The target is the exodeoxyribonuclease 7 small subunit from Chloroflexota: MVKKKPKIEMSFEEAVEQLKTTTEELEQGKLSLDRAMELYENGMELATYCFELLNKAEIKIQEINVNHQIDLDKEE

The starting binder is an antibody Fv, with its heavy chain (HC) and light chain (LC) each numbered sequentially: VH: EVQLVESGGGLVQPKGSLKLSCAASGFDVSDSHGNWVRQAPGKGLEWVARILPKLLNYVTYYADSVKDRFTISRDDSQSMLYLQMNNLKTEDTAMYYCVRVGPSYWGQGTSVTVSS VL: DIQMTQSPASLSASVGETVTITCRASGNIFNQLAWFQQKQGKSPQLLVYNANNLGDGVPSRFSGSGSGTQYSLKINSLQPEDFGSYYCQHTFGPLRTFGGGTKLEIK

This is the structural model for those sequences.
């Protein structure tokens, strides 16, 4: 098997813009059930992806804070 | 109006391979997720795999029971969904359903029997 | 992965009765739950999506409810055509796990 596992490759900003567009279309209120279901499903994937990116950023900030504190301790 | 037609089922020996197809008509597949769901004789429903649309880069997810043996794929220009099944086991014997537009539309199924 | 525990596994009831089938998720699924009916020899059909929205053409005697980890399908005034099997499925996150099913038999 030579297939590679695909990943969502959007930046956070691109994902948020797509989520905004999806939400605006859902809010129009004249959608067929089929279209609403597709938009909702895609919107939930985008939202989950955004939360994953934010969680990765939070972890990275904690690593930076630990390293910063270590550097301050060395200077004292 | 919406139709999903599965094909490619049949009798196959253990460790064999089989490729299932699902032809969609009556709707635009481009924003739709694709799913395969199976049902062993006399048993309940088991979700097998899903593939996300192009907007979400065709990301795939699999049930643990089929991971690394099955590959879901799609061809939106021909409105097709596929399931490549490798290293088949007797436990894979089931009716296989194509499911599209969230959980809304189901095909009639294609039967797969894995028997020595 | 979130597991779905569906109960009861089988249920026998008379025409005109009201029955309730339940699903419990092993973690919060945020109302991302569907219910399906499968009559013997047929493909499953959607009854309820997102916990409490009826699918197209589904009779109003069906209703879904719940939140968090606990969800229910209620069938009011049971009809002869309602016998068959019922399944819940969570639609939260990457996977789409089904409950074990409920076989509904009409007395």
């Amino acid at each position: 098997m030579v297939k590679k596992k695909p990943k969502i490759e959007m930046s956070f900003e691109e994902a948020v813009e797509q989520l905004k567009t999806t939400t605006e279309e859902l809010e129009q209120g004249k959608l067929s059930l089929d279209r609403a279901m597709e938009l909702y499903e895609n919107g939930m994937e985008l939202a989950t992806y955004c939360f994953e990116l934010l969680n990765k950023a939070e972890i990275k900030i904690q690593e930076i804070n630990v390293n910063h504190q270590i550097d301050l301790d060395k200077e004292e | 109006e919406v139709q999903l037609v599965e094909s490619g089922g049949g009798l196959v020996q253990p460790k064999g391979s089989l490729k299932l197809s699902c032809a969609a008509s009556g709707f635009d597949v481009s924003d739709s997720h694709g799913n395969w769901v199976r049902q062993a004789p006399g048993k309940g429903l088991e979700w097998v795999a899903r593939i996300l649309p192009k907007l979400l880069n065709y990301v795939t997810y699999y049930a643990d029971s089929v991971k690394d043996r099955f590959t879901i794929s799609r061809d939106d220009s021909q409105s097709m969904l596929y399931l490549q099944m490798n290293n088949l086991k007797t436990e894979d014997t089931a009716m296989y359903y194509c499911v599209r537009v969230g959980p809304s539309y189901w095909g009639q199924g294609t039967s797969v029997t894995v028997s020595s | 992965d979130i597991q779905m525990t569906q109960s009861p596994a089988s249920l026998s009831a008379s025409v005109g009765e009201t029955v309730t089938i339940t699903c419990r998720a092993s973690g919060n699924i945020f109302n991302q739950l569907a219910w399906f009916q499968q009559k013997q020899g047929k493909s499953p059909q959607l009854l309820v999506y997102n916990a409490n929205n009826l699918g197209d053409g589904v009779p109003s005697r069906f209703s879904g409810s719940g939140s968090g980890t606990q969800y229910s399908l209620k069938i009011n005034s049971l009809q002869p055509e309602d016998f068959g099997s019922y399944y819940c499925q969570h639609t939260f996150g990457p996977l789409r796990t089904f409950g074990g099913g409920t076989k509904l038999e009409i007395k």

Every structure and every change in binding described here is a computed prediction, not a measurement.

In the first trial, HC L55P weakens predicted binding to the target. The leucine, in CDR-H2, rests against the target's M10 and Q18. The proline variant cannot be placed on the target reliably, so its contacts are unknown. Proline has less reach than leucine and restricts the backbone, either of which could explain the loss. The starting design remains the parent sequence.

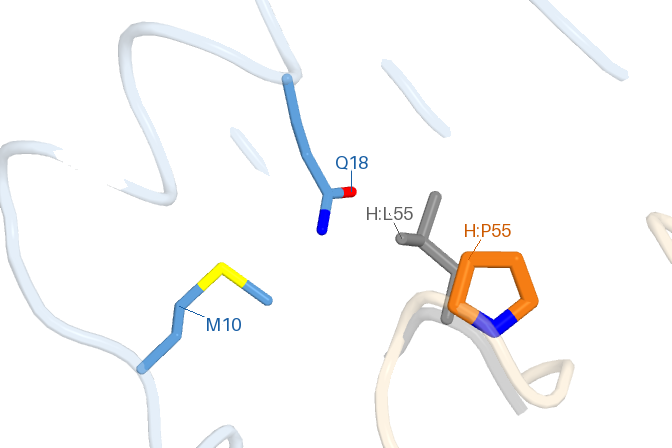
HC L55P beside target M10 and Q18, with the old side chain in gray, the new one in orange and the target's residues in blue. Throughout, dashed lines are the polar contacts of just the one model drawn; the description keeps to bonds found in a majority of the models.

In the HC P103R variant, modelled binding is about as strong as in the parent sequence. This CDR-H3 position trades a nonpolar contact with the target's M37 for a salt bridge to its E41. Pairing charges means pulling them partly out of water, so the bridge may only repay what is given up. The change is not kept.

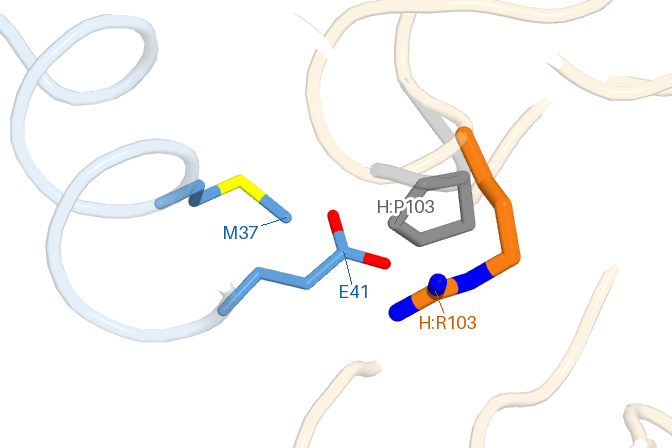
HC P103R with target M37 and E41.

Given HC P53N, HC L55P and HC S104L together, predicted binding drops sharply. In the parent sequence, HC P53 in CDR-H2 grazes target N42, HC L55 lies against target M10 and Q18, and HC S104 in CDR-H3 just reaches target M37. The variant's placement is too uncertain to say what replaces these contacts. HC L55P is unfavorable alone, and the larger loss suggests that at least one of its companions adds to the damage. All three are dropped.

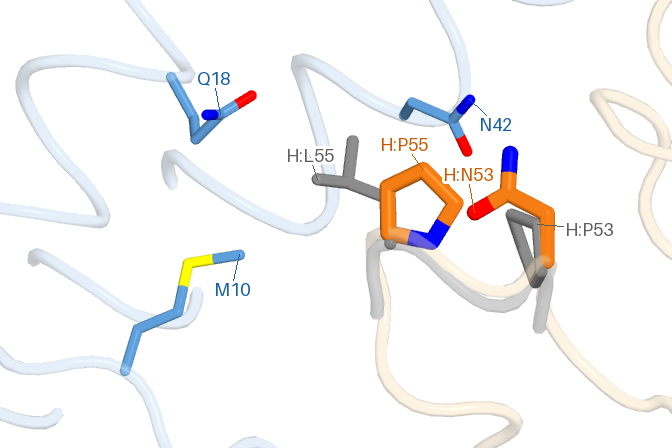
HC L55P and HC P53N near target M10, Q18 and N42, with the variant laid onto the parent sequence's pose.

With HC S104K, recognition of the target is expected to improve. Where serine only brushes target M37, the long lysine side chain lies along both M37 and D34 of the target and forms a salt bridge with the aspartate. Lysine seems to suit this stretch of helix because it offers a hydrocarbon stem to the methionine and a positive tip to the acid. This variant becomes the parent sequence.

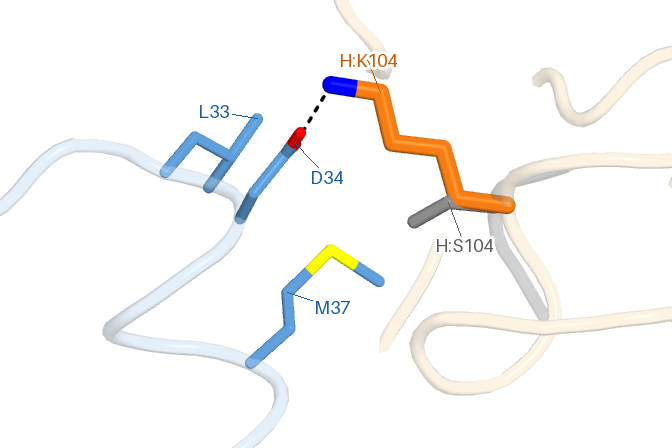
HC S104K with target L33, D34 and M37.

In silico, the affinity of a variant combining HC D31F, HC Y58T and HC Y105G declines relative to the parent sequence. In CDR-H1, phenylalanine keeps the backbone hydrogen bond to target N42, but merely leans on target R35 where aspartate forms a salt bridge. Threonine in CDR-H2 gives up a faint contact with target P6, and glycine in CDR-H3 removes a tyrosine that lies against target D34 and hydrogen bonds to it.

Nearby contacts shift too: HC S32 gains a hydrogen bond to target E38, while HC V101 and HC P103 come away from target D34 and M37. The lost polar pairings are plausible causes, though no single change can be blamed, and none is kept.

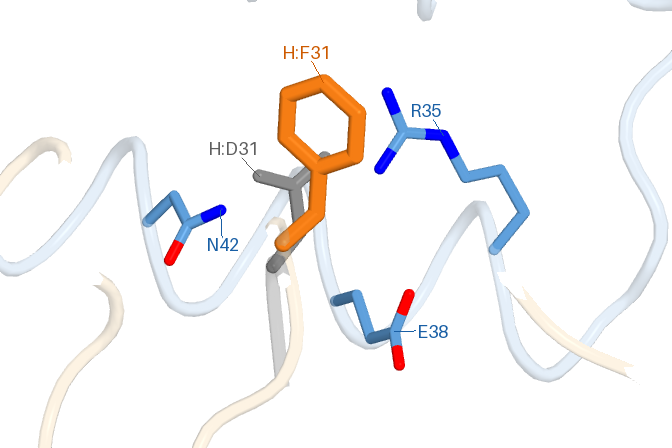
HC D31F with target R35, E38 and N42.

Grafting LC Q32E onto the parent sequence leaves its predicted grip on the target about the same. Glutamine and glutamate are close in shape, and at this CDR-L1 position both sit against target Y40 and hydrogen bond to it. The added charge finds no evident partner, and the glutamine stays.

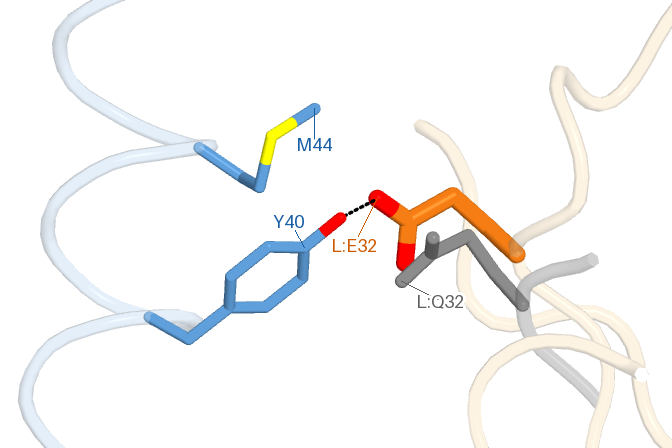
LC Q32E with target Y40 and M44.

The combination of HC L56F, HC N57S and LC G93S strengthens predicted binding. In CDR-H2, phenylalanine keeps the leucine's contacts with target N42, E45 and L46 and also reaches target I8 and M10, spanning a helix and a neighboring loop. Next door, HC S57 gives up the asparagine's hydrogen bond to the backbone of target K7 and only skims that loop. In CDR-L3, LC S93 hydrogen bonds to target E45, which glycine hardly reaches.

Elsewhere, LC Q32 picks up target M44, while HC H33 loses contact with target E45 and HC R50 loses a salt bridge to target E41. Fuller coverage of the hydrophobic patch is an appealing explanation, but this trial does not separate the three changes. All of them enter the parent sequence.

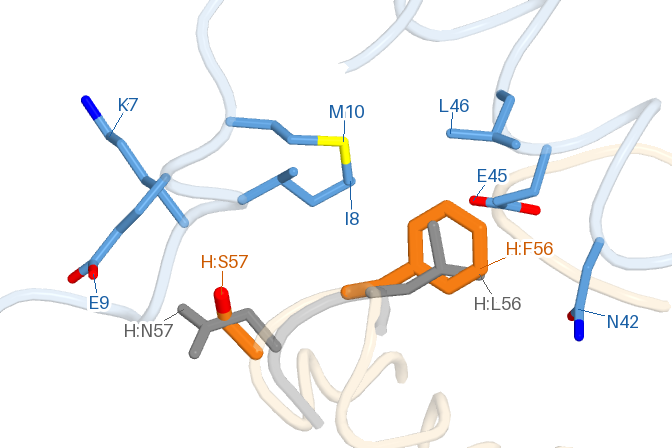
HC L56F and HC N57S with target K7, I8, E9, M10, N42, E45 and L46.

In the HC F56Y variant, modelled binding is far weaker than in the parent sequence. Tyrosine keeps most of the ring's contacts and adds a hydrogen bond to the backbone of target N42, and HC H33 gains one to target E41. However, target E45 loses both its contact with the ring and its hydrogen bond from LC S93. These shifts hardly account for so large a loss. Perhaps the hydroxyl is costly to bury among the target's I8, M10 and L46. Phenylalanine stays.

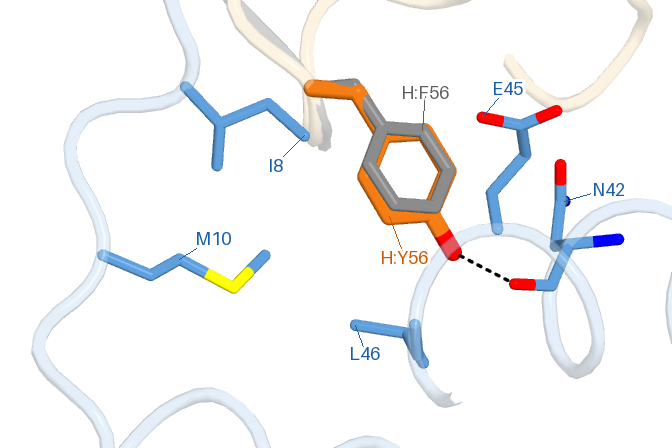
HC F56Y with target I8, M10, N42, E45 and L46.

Given HC P53L, computed binding drops. Both residues make only glancing contact with target N42, so the effect looks indirect. HC D31 loses its backbone hydrogen bond to target N42 and sits near the like-charged target E38, while HC V59 and HC V101 part from target I8 and E38. HC R50 regains its salt bridge to target E41, apparently without making up the difference. The proline may hold CDR-H2 in a useful shape, and it is retained.

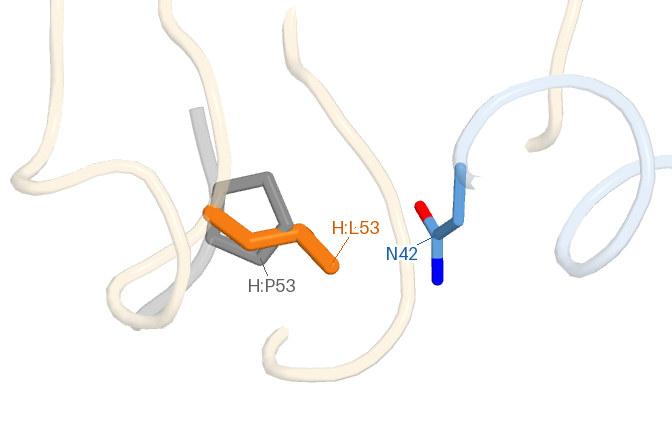
HC P53L with target N42.

With LC R96W, recognition of the target is expected to deteriorate. The CDR-L3 arginine forms a salt bridge with target E41, which tryptophan scarcely contacts. HC R50 switches its bridge from target E45 to E41, and HC Y61 replaces LC S93 as a hydrogen bond partner of target E45. The likely cost is a positive charge removed from beside a cluster of glutamates. The arginine stays.

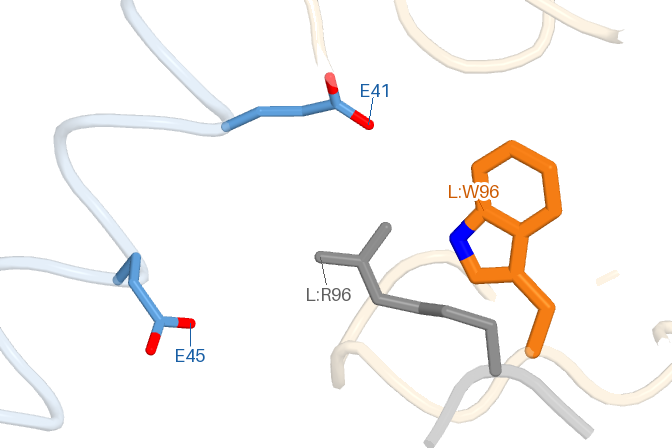
LC R96W with target E41 and E45.

In silico, the affinity of a variant carrying HC D31S, HC S57G and LC F92I falls below that of the parent sequence. HC S31 hydrogen bonds to target E38, but the aspartate's salt bridge to target R35 and backbone hydrogen bond to target N42 are gone. HC G57 loses the serine's light contact with the target loop, and LC I92, in CDR-L3, loses a similarly light one with target T48. Both trials that replace HC D31 do worse, which hints that its salt bridge matters, although neither isolates it. The changes are discarded.

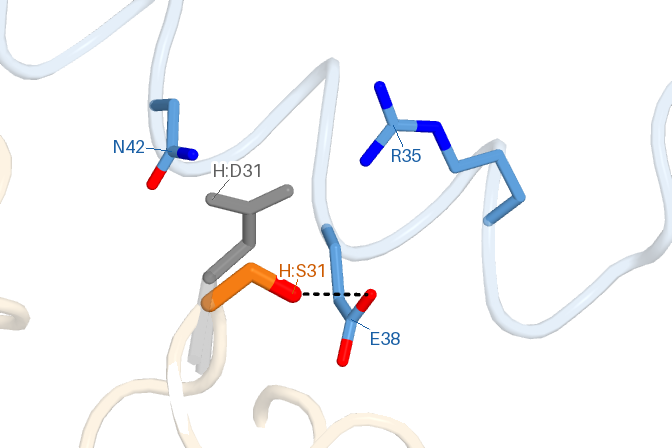
HC D31S with target R35, E38 and N42.

Introducing HC L52P leaves the parent sequence's modelled grip roughly unchanged. This CDR-H2 position largely withdraws from target E45, which also loses its hydrogen bond from LC S93. In return, HC L55 meets target L46 and HC S57 hydrogen bonds to the backbone of target E9. The gains and losses seem to cancel, and the leucine is kept.

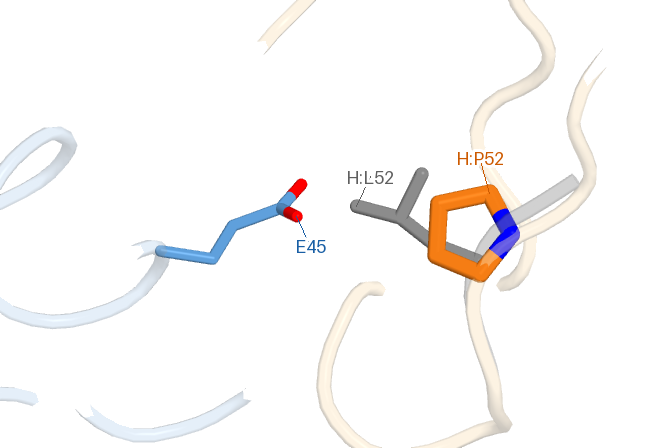
HC L52P with target E45.

Together, HC F27V, HC L52I and HC V59L greatly weaken predicted binding. In CDR-H1, HC position 27 moves its marginal contact from target E38 to D34. In CDR-H2, HC I52 still rests on target E45, and HC L59 keeps target P6 and I8 but loses K7. Among the wider shifts, HC L55 leaves target Q18, LC S93 loses its hydrogen bond, and HC D31 sits close to the like-charged target E38.

The contacts do not clearly explain the size of the drop. Phenylalanine at HC position 27 often supports the fold of CDR-H1, so altered loop shape is one possibility. None of the changes is carried forward.

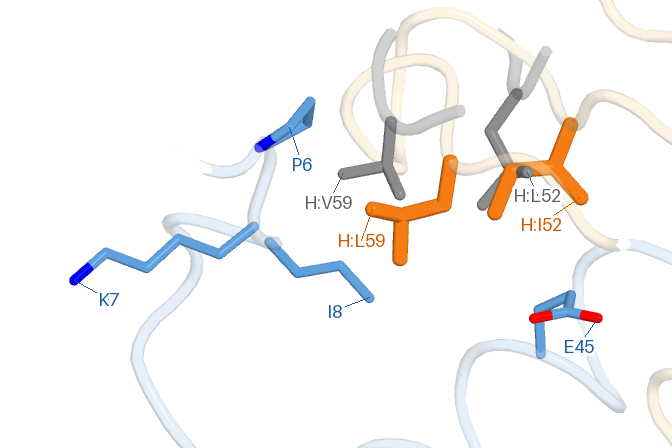
HC V59L and HC L52I with target P6, K7, I8 and E45.

In the HC S57F variant, predicted binding is on par with the parent sequence. The ring settles against target I8 and E9, which serine only skims. Extra contact with this loop apparently earns little, perhaps because the site is flexible or exposed to water. Serine stays.

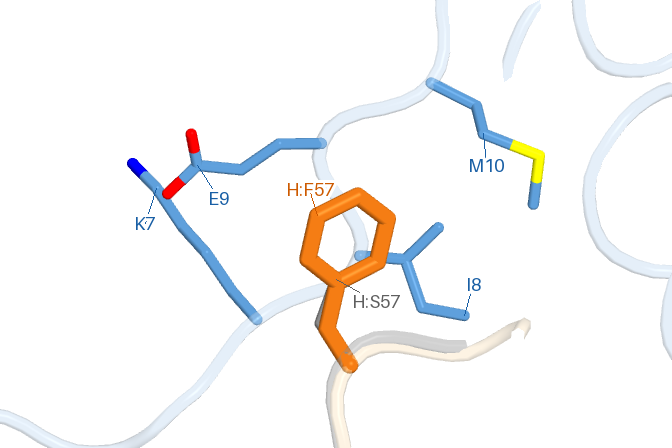
HC S57F with target K7, I8, E9 and M10.

Given HC K104F, computed binding drops steeply. Phenylalanine keeps contact with target D34 and M37 and adds target L33, but it cannot form the lysine's salt bridge. Elsewhere, LC D56 is no longer close to the like-charged target D34, while HC D31 is now close to target E38. Since lysine outperforms both serine and phenylalanine, its charge probably matters more than its bulk. It remains in place.

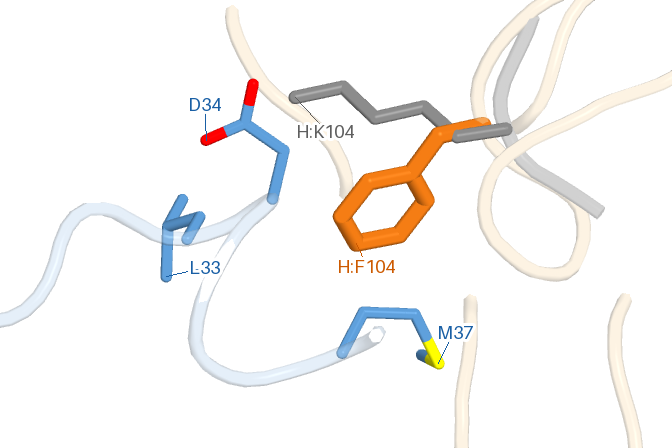
HC K104F with target L33, D34 and M37.

With HC F56I, recognition of the target is expected to worsen. Isoleucine touches target I8, N42 and E45 but misses target M10 and L46, and other contacts slip, including that of LC N50 with target Y40. The shorter, branched side chain seems unable to span the patch as the ring does, so the parent sequence stands.

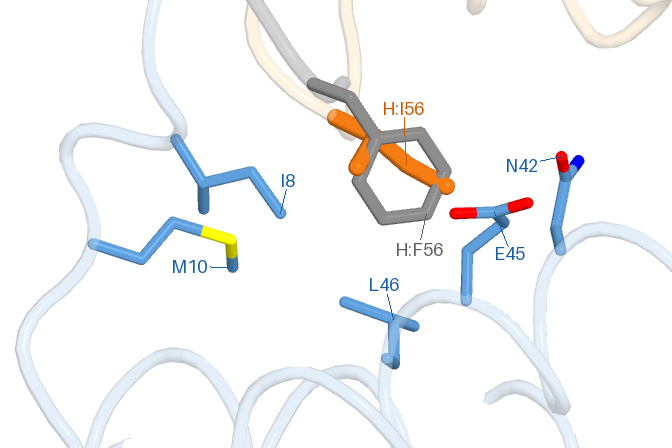
HC F56I with target I8, M10, N42, E45 and L46.

The best design carries HC L56F, HC N57S, HC S104K and LC G93S. It is predicted to bind far better than the starting design, with moderate confidence in the modelled interface.

Its sequence is: VH: EVQLVESGGGLVQPKGSLKLSCAASGFDVSDSHGNWVRQAPGKGLEWVARILPKLFSYVTYYADSVKDRFTISRDDSQSMLYLQMNNLKTEDTAMYYCVRVGPKYWGQGTSVTVSS VL: DIQMTQSPASLSASVGETVTITCRASGNIFNQLAWFQQKQGKSPQLLVYNANNLGDGVPSRFSGSGSGTQYSLKINSLQPEDFGSYYCQHTFSPLRTFGGGTKLEIK

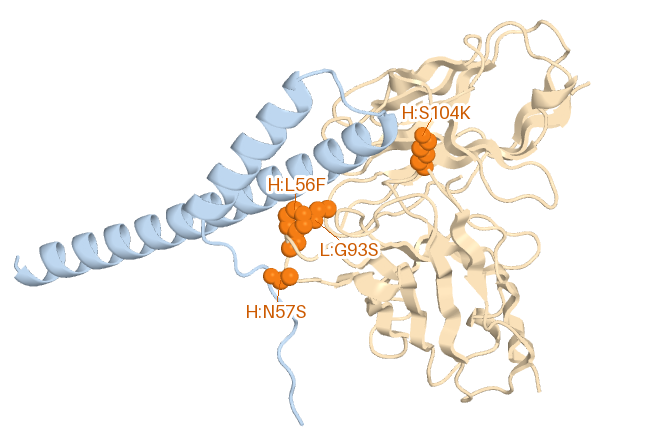
The whole final complex, with the target in pale blue, the binder in pale orange and the side chains that differ from the start as orange spheres.

The predictions favor a binder that meets this target's acidic helical face with well-placed positive charges. The clearest cases are lysine at HC 104, facing target D34, and arginine at LC 96, facing target E41. In the model, HC R50 and LC S93 engage target E45, HC Y105 hydrogen bonds to target D34, and HC D31 pairs with target R35, though none of these is tested alone. For the hydrophobic patch at target I8, M10 and L46, the predictions favor a large, wholly nonpolar ring at HC 56, supported by leucine at HC 55 and proline at HC 53.

They argue against trading HC K104 or LC R96 for an aromatic residue, placing tyrosine or isoleucine at HC 56, putting proline at HC 55 or leucine at HC 53 and, less certainly, removing the acid at HC 31. HC 52, HC 57, HC 103 and LC 32 each tolerate the single change tried there, but an extra contact or salt bridge is not enough in itself to improve predicted binding.